The target is acyl carrier protein from Lentzea, possibly only one domain of it.

Target sequence: MTEPVHDNEAPALTVVVQQLARVLEIPADQLSPEDRLAYLPNVDSLRLLDAITAVENMSRVKLSEDDLVTARTVAQLAALVESAKTADAKRDRS

Starting antibody, heavy then light variable domain, each numbered straight along its chain: VH: EVQLVQSGAELKKPGESLKISCKASGYSLSFLNVVWVRQMPGEGLEWMGSIVSYRDFIRYSLSFEGRVTFSVDKSTTTAYLQWSSLKVSDSAIYYCARMEPGGNGGIGLDPWGQGTLVTVSS VL: DIVMTQSPSSLSASVGDRVTITCRASQSIYSRLNWYQQKPGKAPKVLIYATSKLASGIPSRFSGSGSGSHFTLTISSLQPEDFATYYCQEHNNLLLFTFGQGTKVEIK

The two are predicted to dock like this:
Amino acid sequence: MTEPVHDNEAPALTVVVQQLARVLEIPADQLSPEDRLAYLPNVDSLRLLDAITAVENMSRVKLSEDDLVTARTVAQLAALVESAKTADAKRDRS
Amino acid sequence: EVQLVQSGAELKKPGESLKISCKASGYSLSFLNVVWVRQMPGEGLEWMGSIVSYRDFIRYSLSFEGRVTFSVDKSTTTAYLQWSSLKVSDSAIYYCARMEPGGNGGIGLDPWGQGTLVTVSS
Amino acid sequence: DIVMTQSPSSLSASVGDRVTITCRASQSIYSRLNWYQQKPGKAPKVLIYATSKLASGIPSRFSGSGSGSHFTLTISSLQPEDFATYYCQEHNNLLLFTFGQGTKVEIK
């Protein structure tokens, strides 16, 4: 099984779930895409930002503050990450 | 313990600029995570915005976005609140407060600075 | 976003009285609600974290309860040093902190 470099990263949803589970100290299988970020167990703004920062580092993207404040669910956060990865791939090819 | 010391009282005229400071002191502060809070005379507390310096994250309240600027000097662990053009309605006490993780998903504001009185009059 | 409404805006009470202050959020904030005390000319001081967790050094006569959108602060036996203004504050959304309008507790 071989994938191109930009295709062999884990899906953003997987990375987001893993980092939220790690930072919040909860099992990853207790997180769902439709879960609201503000209502996750053990969550606070600083822990959430720590998880987001880890996701940014692993995905090699930077999410804007304006975008981050719009994400309400796990899936919405993952969508921001995927969008940022796509935008970076386009800039790299230009 | 951590202490927040704010700059002294200011007497200004409308249209003037102003920059006030909030310096954190205490053991081993590598990052400064604070909020700015306004209290108009005889009124309640009003959140102006938040700063998380390690991620360079700044969030402004809708009421203050475009009217004030926050900044941080990480080398001196000092947060700043700045106006480019003061109005009489900016007369208030301005507090900074540190975000304190309370454990188990809580964040409180502790400690608070002593406040900076800003008076803007013709 | 979230509007926090305290009741009452003010109250008069005597030393020894039981005082209850309420705070309502315009939407559910789970348990992300703090309480602060402010005396005239002084900075606010945190009393309670996460709805019901007493901050360090705060007397046990203070207690908090509630969930979702309805919260209370109770002072079981009011003391002379408790005459102050009390604020609730939510932190539900990312780095957004909204205060209630305050409740002034005065000497009767």

Everything here about structure and binding is a reasonable guess from a structure prediction model, and none of it was measured.

Trial 1 took the starting design as the baseline and made the edit heavy V52F. Val52 sits in the second heavy-chain loop (CDR-H2), where it made hydrophobic contact with target Leu46 and Leu49. Consider V52F, then, as an edit predicted to worsen binding, and by a large margin. The model could not place the Phe52 variant with confidence, so there are no new contacts to read. Phenylalanine is much larger than valine, and a likely reason is that the space beside those leucines doesn't accommodate it. The baseline stayed as it was.

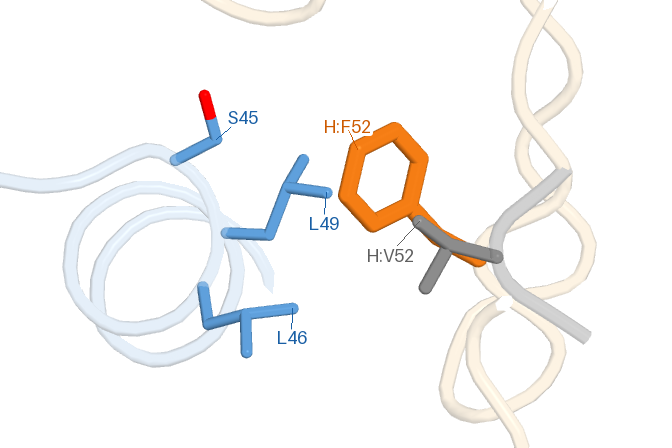
Close-up of heavy V52F with target Ser45, Leu46 and Leu49; the old side chain is gray, the new one orange and the target blue. Only one of the repeated predictions is pictured each time, with dashes for its possible hydrogen bonds; the text follows the consensus of the predictions, so the two can differ.

Trial 2 made the edit light Y30I. Tyr30, in the first light-chain loop (CDR-L1), rested against target Tyr39. With the starting design as the baseline, Y30I was predicted to raise affinity for the target. Ile30 still rested against Tyr39, so the list of contacts doesn't explain the gain. Perhaps a smaller, purely aliphatic side chain simply suits that spot better than a second tyrosine. Ile30 joined the baseline.

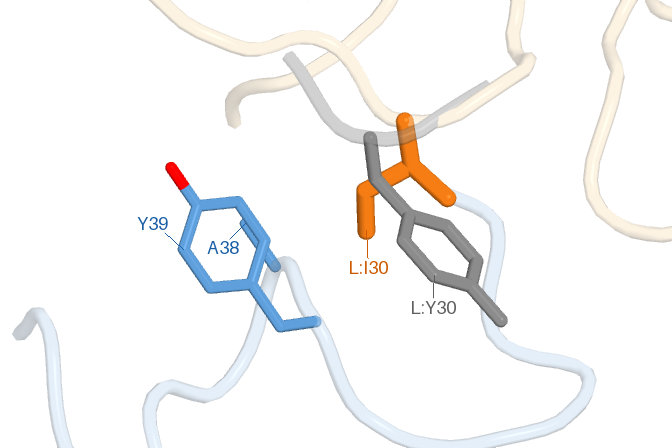
Close-up of light Y30I with target Ala38 and Tyr39.

Trial 3 combined heavy G102N with light H91N. Gly102, in the third heavy-chain loop (CDR-H3), had no steady contact with the target. His91, in the third light-chain loop (CDR-L3), lay against target Ser45 and hydrogen-bonded to it, including to its backbone. So, the double variant versus the baseline: it was predicted to bind tighter. Asn102 still had no steady contact, while Asn91 kept a hydrogen bond to Ser45. A small polar side chain is a reasonable partner for a serine, but with both edits made together the gain can't be assigned to either. Both were carried forward.

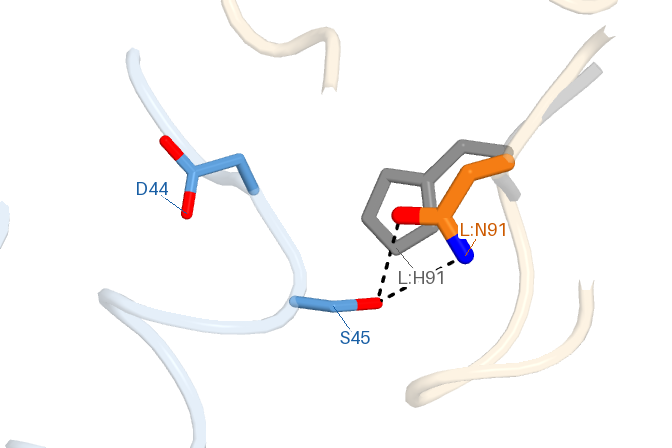
Close-up of light H91N with target Asp44 and Ser45.

Trial 4 made the edit heavy D56N. Asp56, in CDR-H2, had only a marginal contact with target Glu65. D56N was likely, relative to the baseline, to be neutral for binding in the model's view. Asn56 was just as marginal a neighbor of Glu65. Removing a negative charge near an acidic residue might have been expected to help, but the contact was probably too slight to matter. Asp56 stayed.

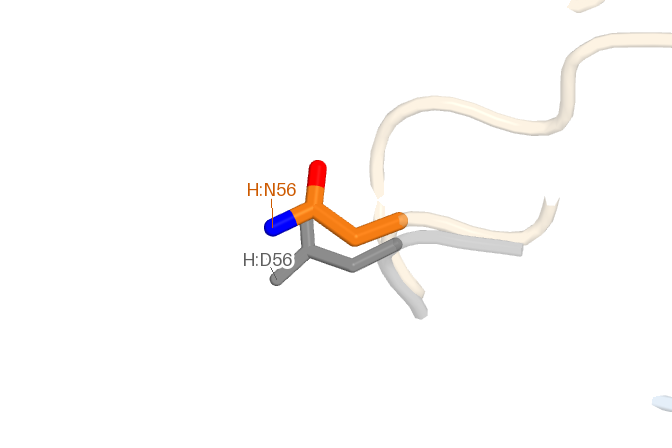
Close-up of heavy D56N, with no target residue close enough to be drawn.

Trial 5 made the edit heavy F57N. Phe57, also in CDR-H2, lay against target Leu49, Glu65 and Leu68. Consider F57N an edit predicted to worsen binding severely. No trustworthy placement came back for the Asn57 variant. The likely reason is that a small polar side chain can't replace the hydrophobic contact a phenylalanine makes with two leucines. Phe57 stayed.

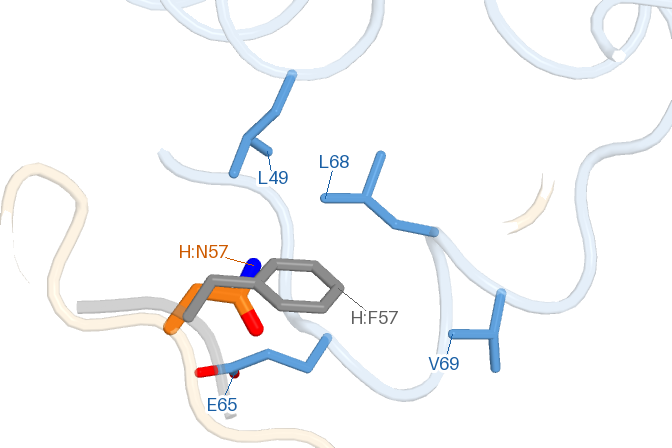
Close-up of heavy F57N, with the variant laid onto the earlier design's pose, and target Leu49, Glu65, Leu68 and Val69.

Trial 6 made the edit light N92M. Asn92, in CDR-L3, only grazed target Ala38 and Tyr39. With the design from trial 3 still the baseline, N92M was predicted to raise affinity for the target. Met92 now made full contact with both Ala38 and Tyr39. A longer, hydrophobic side chain probably covers that alanine and tyrosine better than a short polar one. Met92 joined the baseline.

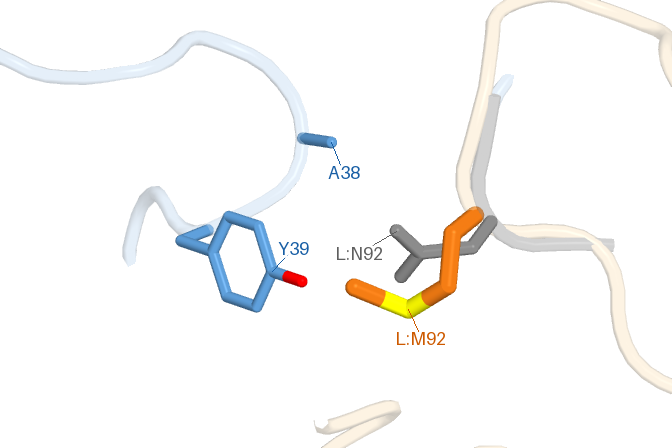
Close-up of light N92M with target Ala38 and Tyr39.

Trial 7 made the edit light L95Y. Leu95, in CDR-L3, touched target Ser45 and hydrogen-bonded to it through its own backbone. So, the L95Y variant versus the baseline: it was predicted to bind far weaker. The model had no reliable pose for it. Tyrosine is bulkier than leucine, and the likely problem is that it doesn't fit without disturbing this part of the loop. Leu95 stayed.

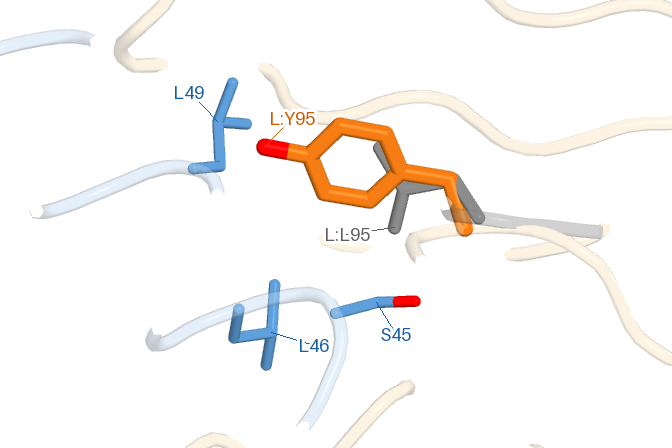
Close-up of light L95Y, with the variant laid onto the earlier design's pose, and target Ser45, Leu46 and Leu49.

Trial 8 made the edit heavy N104Q. Asn104, in CDR-H3, had no lasting contact with the target. N104Q was likely, relative to the baseline, to be neutral for binding, again as a prediction. Gln104 made no lasting contact either, and the two side chains carry the same chemical group, so little change is unsurprising. Asn104 stayed for now.

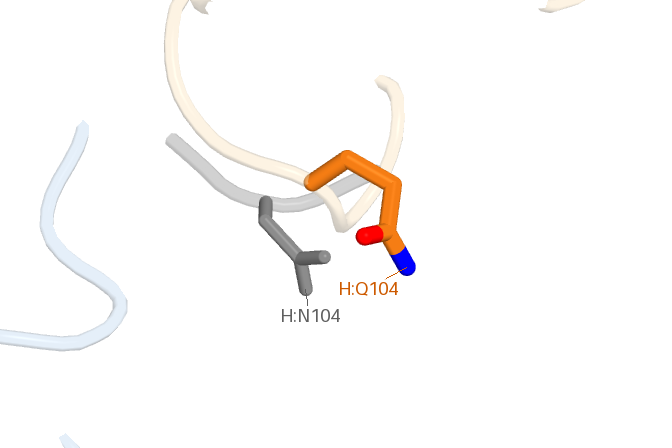
Close-up of heavy N104Q, with no target residue close enough to be drawn.

Trial 9 combined heavy Y54H with light Q27V. Tyr54, in CDR-H2, hydrogen-bonded to target Asp50, and Gln27, in CDR-L1, lightly brushed target Arg36 and Tyr39. Consider this pair one predicted to leave binding about where it was. His54 lost the hydrogen bond and kept only a faint contact with Asp50, while Val27 kept only a faint one with Tyr39. Either neither contact counted for much or two effects canceled, and the trial can't say which. Neither edit was kept.

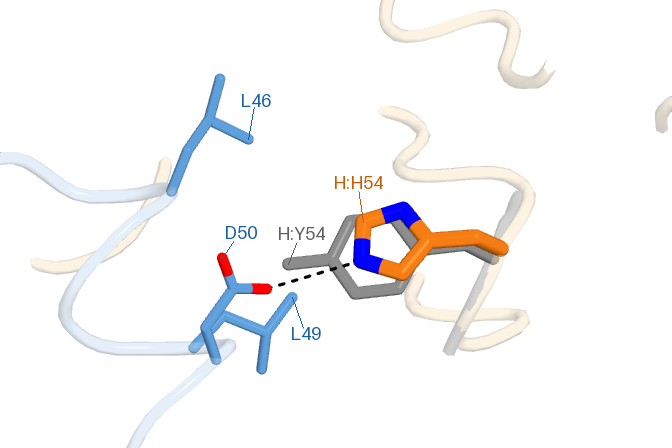
Close-up of heavy Y54H with target Leu46, Leu49 and Asp50.

Trial 10 combined heavy I58M with light N91Y. Ile58, in CDR-H2, hydrogen-bonded to target Glu65 through its backbone, and Asn91 hydrogen-bonded to Ser45. With the design from trial 6 as the baseline, this pair was predicted to lower affinity greatly. Met58 only skimmed Glu65 and Tyr91 had no steady contact. Heavy Val52 also lost Leu46, and light Ser28 lost its backbone hydrogen bond to Tyr39. The lost hydrogen bonds probably contributed, but the edits can't be separated. Neither was kept.

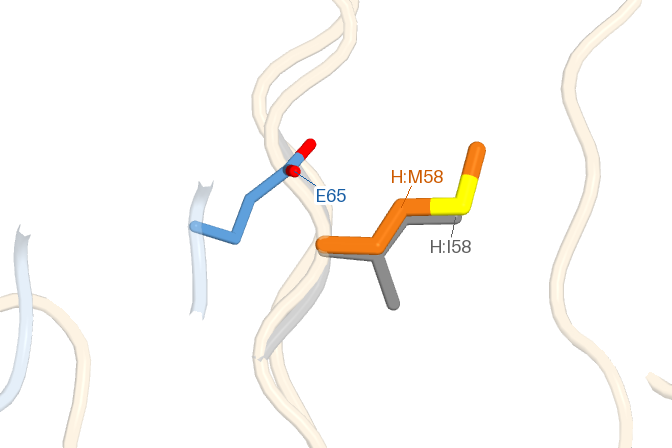
Close-up of heavy I58M with target Glu65.

Trial 11 made the edit heavy R59M. Arg59, in CDR-H2, lay against target Val69. So, the R59M variant versus the baseline: it was predicted to bind far weaker. Met59 touched both Glu65 and Val69, and heavy Arg55 even gained a salt bridge with Glu65, but contacts elsewhere were lost, including Phe57 with Leu68. The likely cost is a positive charge removed from beside an acidic stretch of the target. Arg59 stayed.

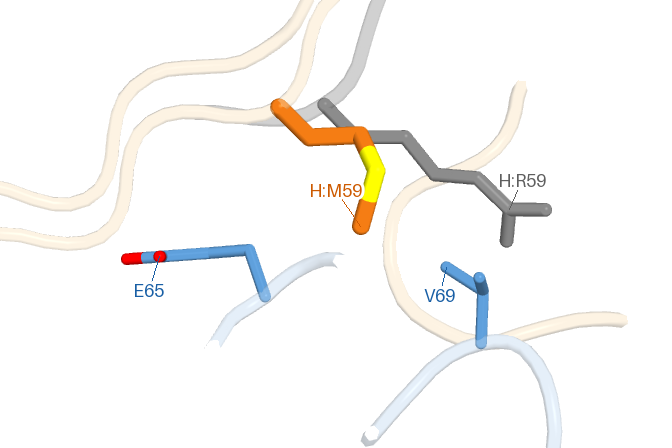
Close-up of heavy R59M with target Glu65 and Val69.

Trial 12 combined heavy N104Q, seen before, with heavy G108R. Neither Asn104 nor Gly108, both in CDR-H3, had a steady contact. The pair was likely, relative to the baseline, to be beneficial for binding, by the model's estimate. Gln104 now grazed target Asn42, and Arg108 still touched nothing steadily. Elsewhere, Phe57 gained Val69, and the backbones of Gly103 and Gly106 gained hydrogen bonds to Arg47 and Val43. Since N104Q alone had been neutral on this same baseline, the gain seems to need G108R, though its own contacts don't show why. Both edits were carried forward.

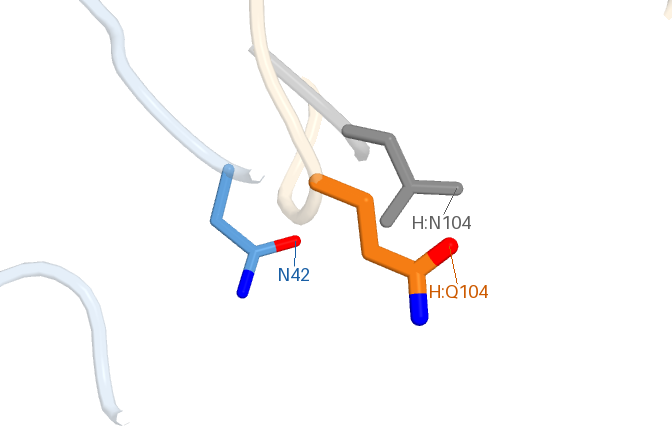
Close-up of heavy N104Q with target Asn42.

Trial 13 combined light R32G with light N93L. Arg32, in CDR-L1, hydrogen-bonded to the backbone of target Ala38 and Leu40, while Asn93, in CDR-L3, was only marginally near Ala38 and Ser45. Consider this pair one predicted to worsen binding by a wide margin. Gly32 touched nothing steadily. Leu93 gained broad contact with Leu37, Ala38, Asp44, Ser45 and Leu48, yet that didn't rescue the design. Losing the arginine's hydrogen bonds is the likelier cause, though Leu93 isn't cleared. Neither was kept.

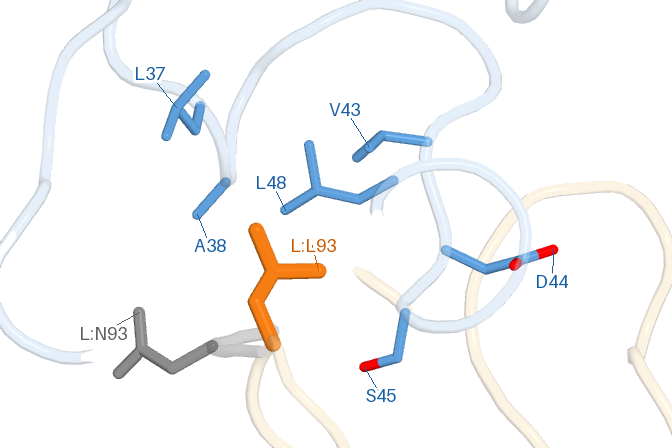
Close-up of light N93L with target Leu37, Ala38, Val43, Asp44, Ser45 and Leu48.

Trial 14 combined heavy R59Y with light N91H. Arg59 lay against Val69, and Asn91 hydrogen-bonded to Ser45. With the design from trial 12 as the baseline, the pair was predicted to lower affinity severely. Tyr59 kept Val69 and His91 kept its hydrogen bond, but Tyr54 lost its bond to Asp50 and Arg55 lost Leu49. Losing the positive charge at 59 fits here as it did for methionine, though His91 may share the blame. Neither was kept.

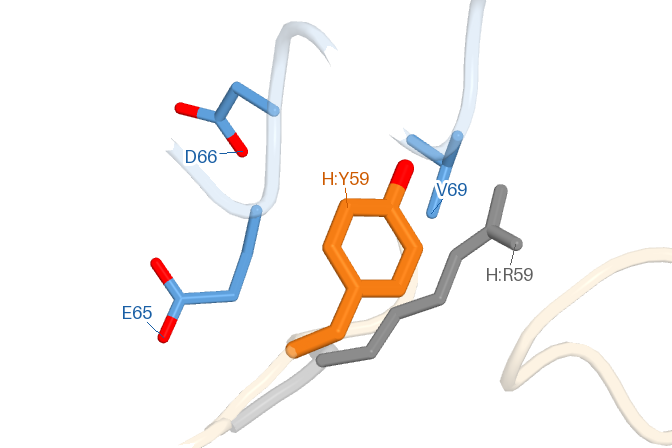
Close-up of heavy R59Y with target Glu65, Asp66 and Val69.

Trial 15 combined heavy G105R with heavy G106L, both in CDR-H3. Gly105 was marginally near Asn42 and Val43, and Gly106 shared a backbone-to-backbone hydrogen bond with Val43. So, the double variant versus the baseline: it was predicted to bind weaker. Arg105 did hydrogen-bond to Asn42, but it also came near target Arg47, another positive charge. Leu106 lost the bond to Val43 and only skimmed Asp44, and Gly103 lost Arg47. The repulsion and the lost backbone bonds are both plausible reasons. Both glycines stayed.

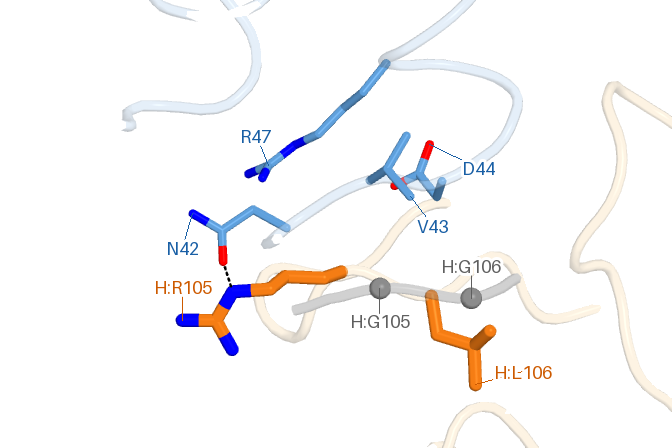
Close-up of heavy G105R and G106L with target Asn42, Val43, Asp44 and Arg47.

Trial 16 combined heavy V52I with light N91P. Val52 touched Leu46 and Leu49, and Asn91 hydrogen-bonded to Ser45. The pair was likely, relative to the baseline, to be strongly detrimental to binding, as predicted. Ile52 kept both leucines, while Pro91 was left with a slight contact to Ser45. Arg55 also lost Lys62 and its hydrogen bond to the backbone of Leu63. Proline's side chain can't hydrogen-bond, which may explain part of this, but Ile52 can't be ruled out. Neither was kept.

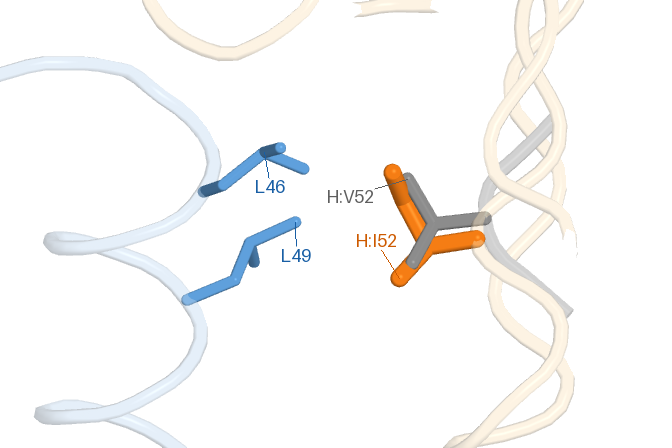
Close-up of heavy V52I with target Leu46 and Leu49.

The best design overall was therefore the one from trial 12, predicted to bind far better than the start. It carries heavy G102N, N104Q and G108R, and light Y30I, H91N and N92M.

Final design, heavy then light: VH: EVQLVQSGAELKKPGESLKISCKASGYSLSFLNVVWVRQMPGEGLEWMGSIVSYRDFIRYSLSFEGRVTFSVDKSTTTAYLQWSSLKVSDSAIYYCARMEPNGQGGIRLDPWGQGTLVTVSS VL: DIVMTQSPSSLSASVGDRVTITCRASQSIISRLNWYQQKPGKAPKVLIYATSKLASGIPSRFSGSGSGSHFTLTISSLQPEDFATYYCQENMNLLLFTFGQGTKVEIK

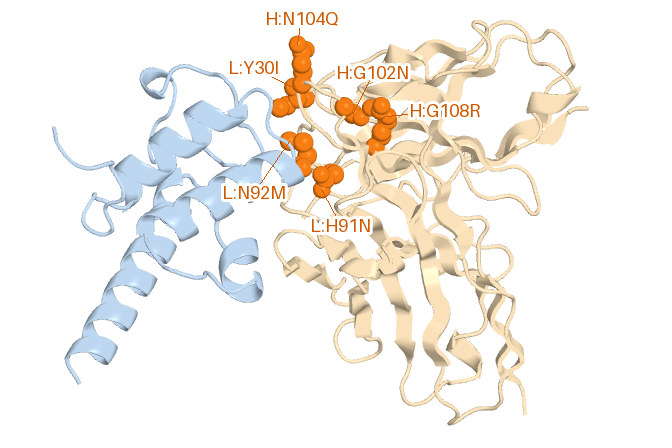
The whole final complex, with the target pale blue, the binder pale orange and the side chains that differ from the start as orange spheres.

What the predictions favor against this target is a hydrophobic CDR-H2 with a positive edge. Heavy position 57 wants a large aromatic side chain against Leu49, Leu68 and Val69, and not a small polar one. Position 52 wants valine beside Leu46 and Leu49. Phenylalanine looked too big, and isoleucine is unproven because it was tried only alongside a proline. Position 59 wants arginine near the acidic Glu65 and Asp66, as methionine failed alone and tyrosine failed in a pair.

On the light chain, aliphatic or hydrophobic side chains suit positions 30 and 92, around Ala38 and Tyr39. Position 95 wants leucine, not tyrosine. Asparagine at 91, bonded to Ser45, is the best choice so far, though every replacement there was tested with a second edit. Arginine at 32 is probably worth keeping for its hydrogen bonds, with the same caveat.

In CDR-H3, glycines 105 and 106 are better left alone as a pair, and extra positive charge near Arg47 is best avoided. Arginine at 108 appears to help for reasons the contacts don't reveal, while 56 and 104 tolerated their single edits with little change.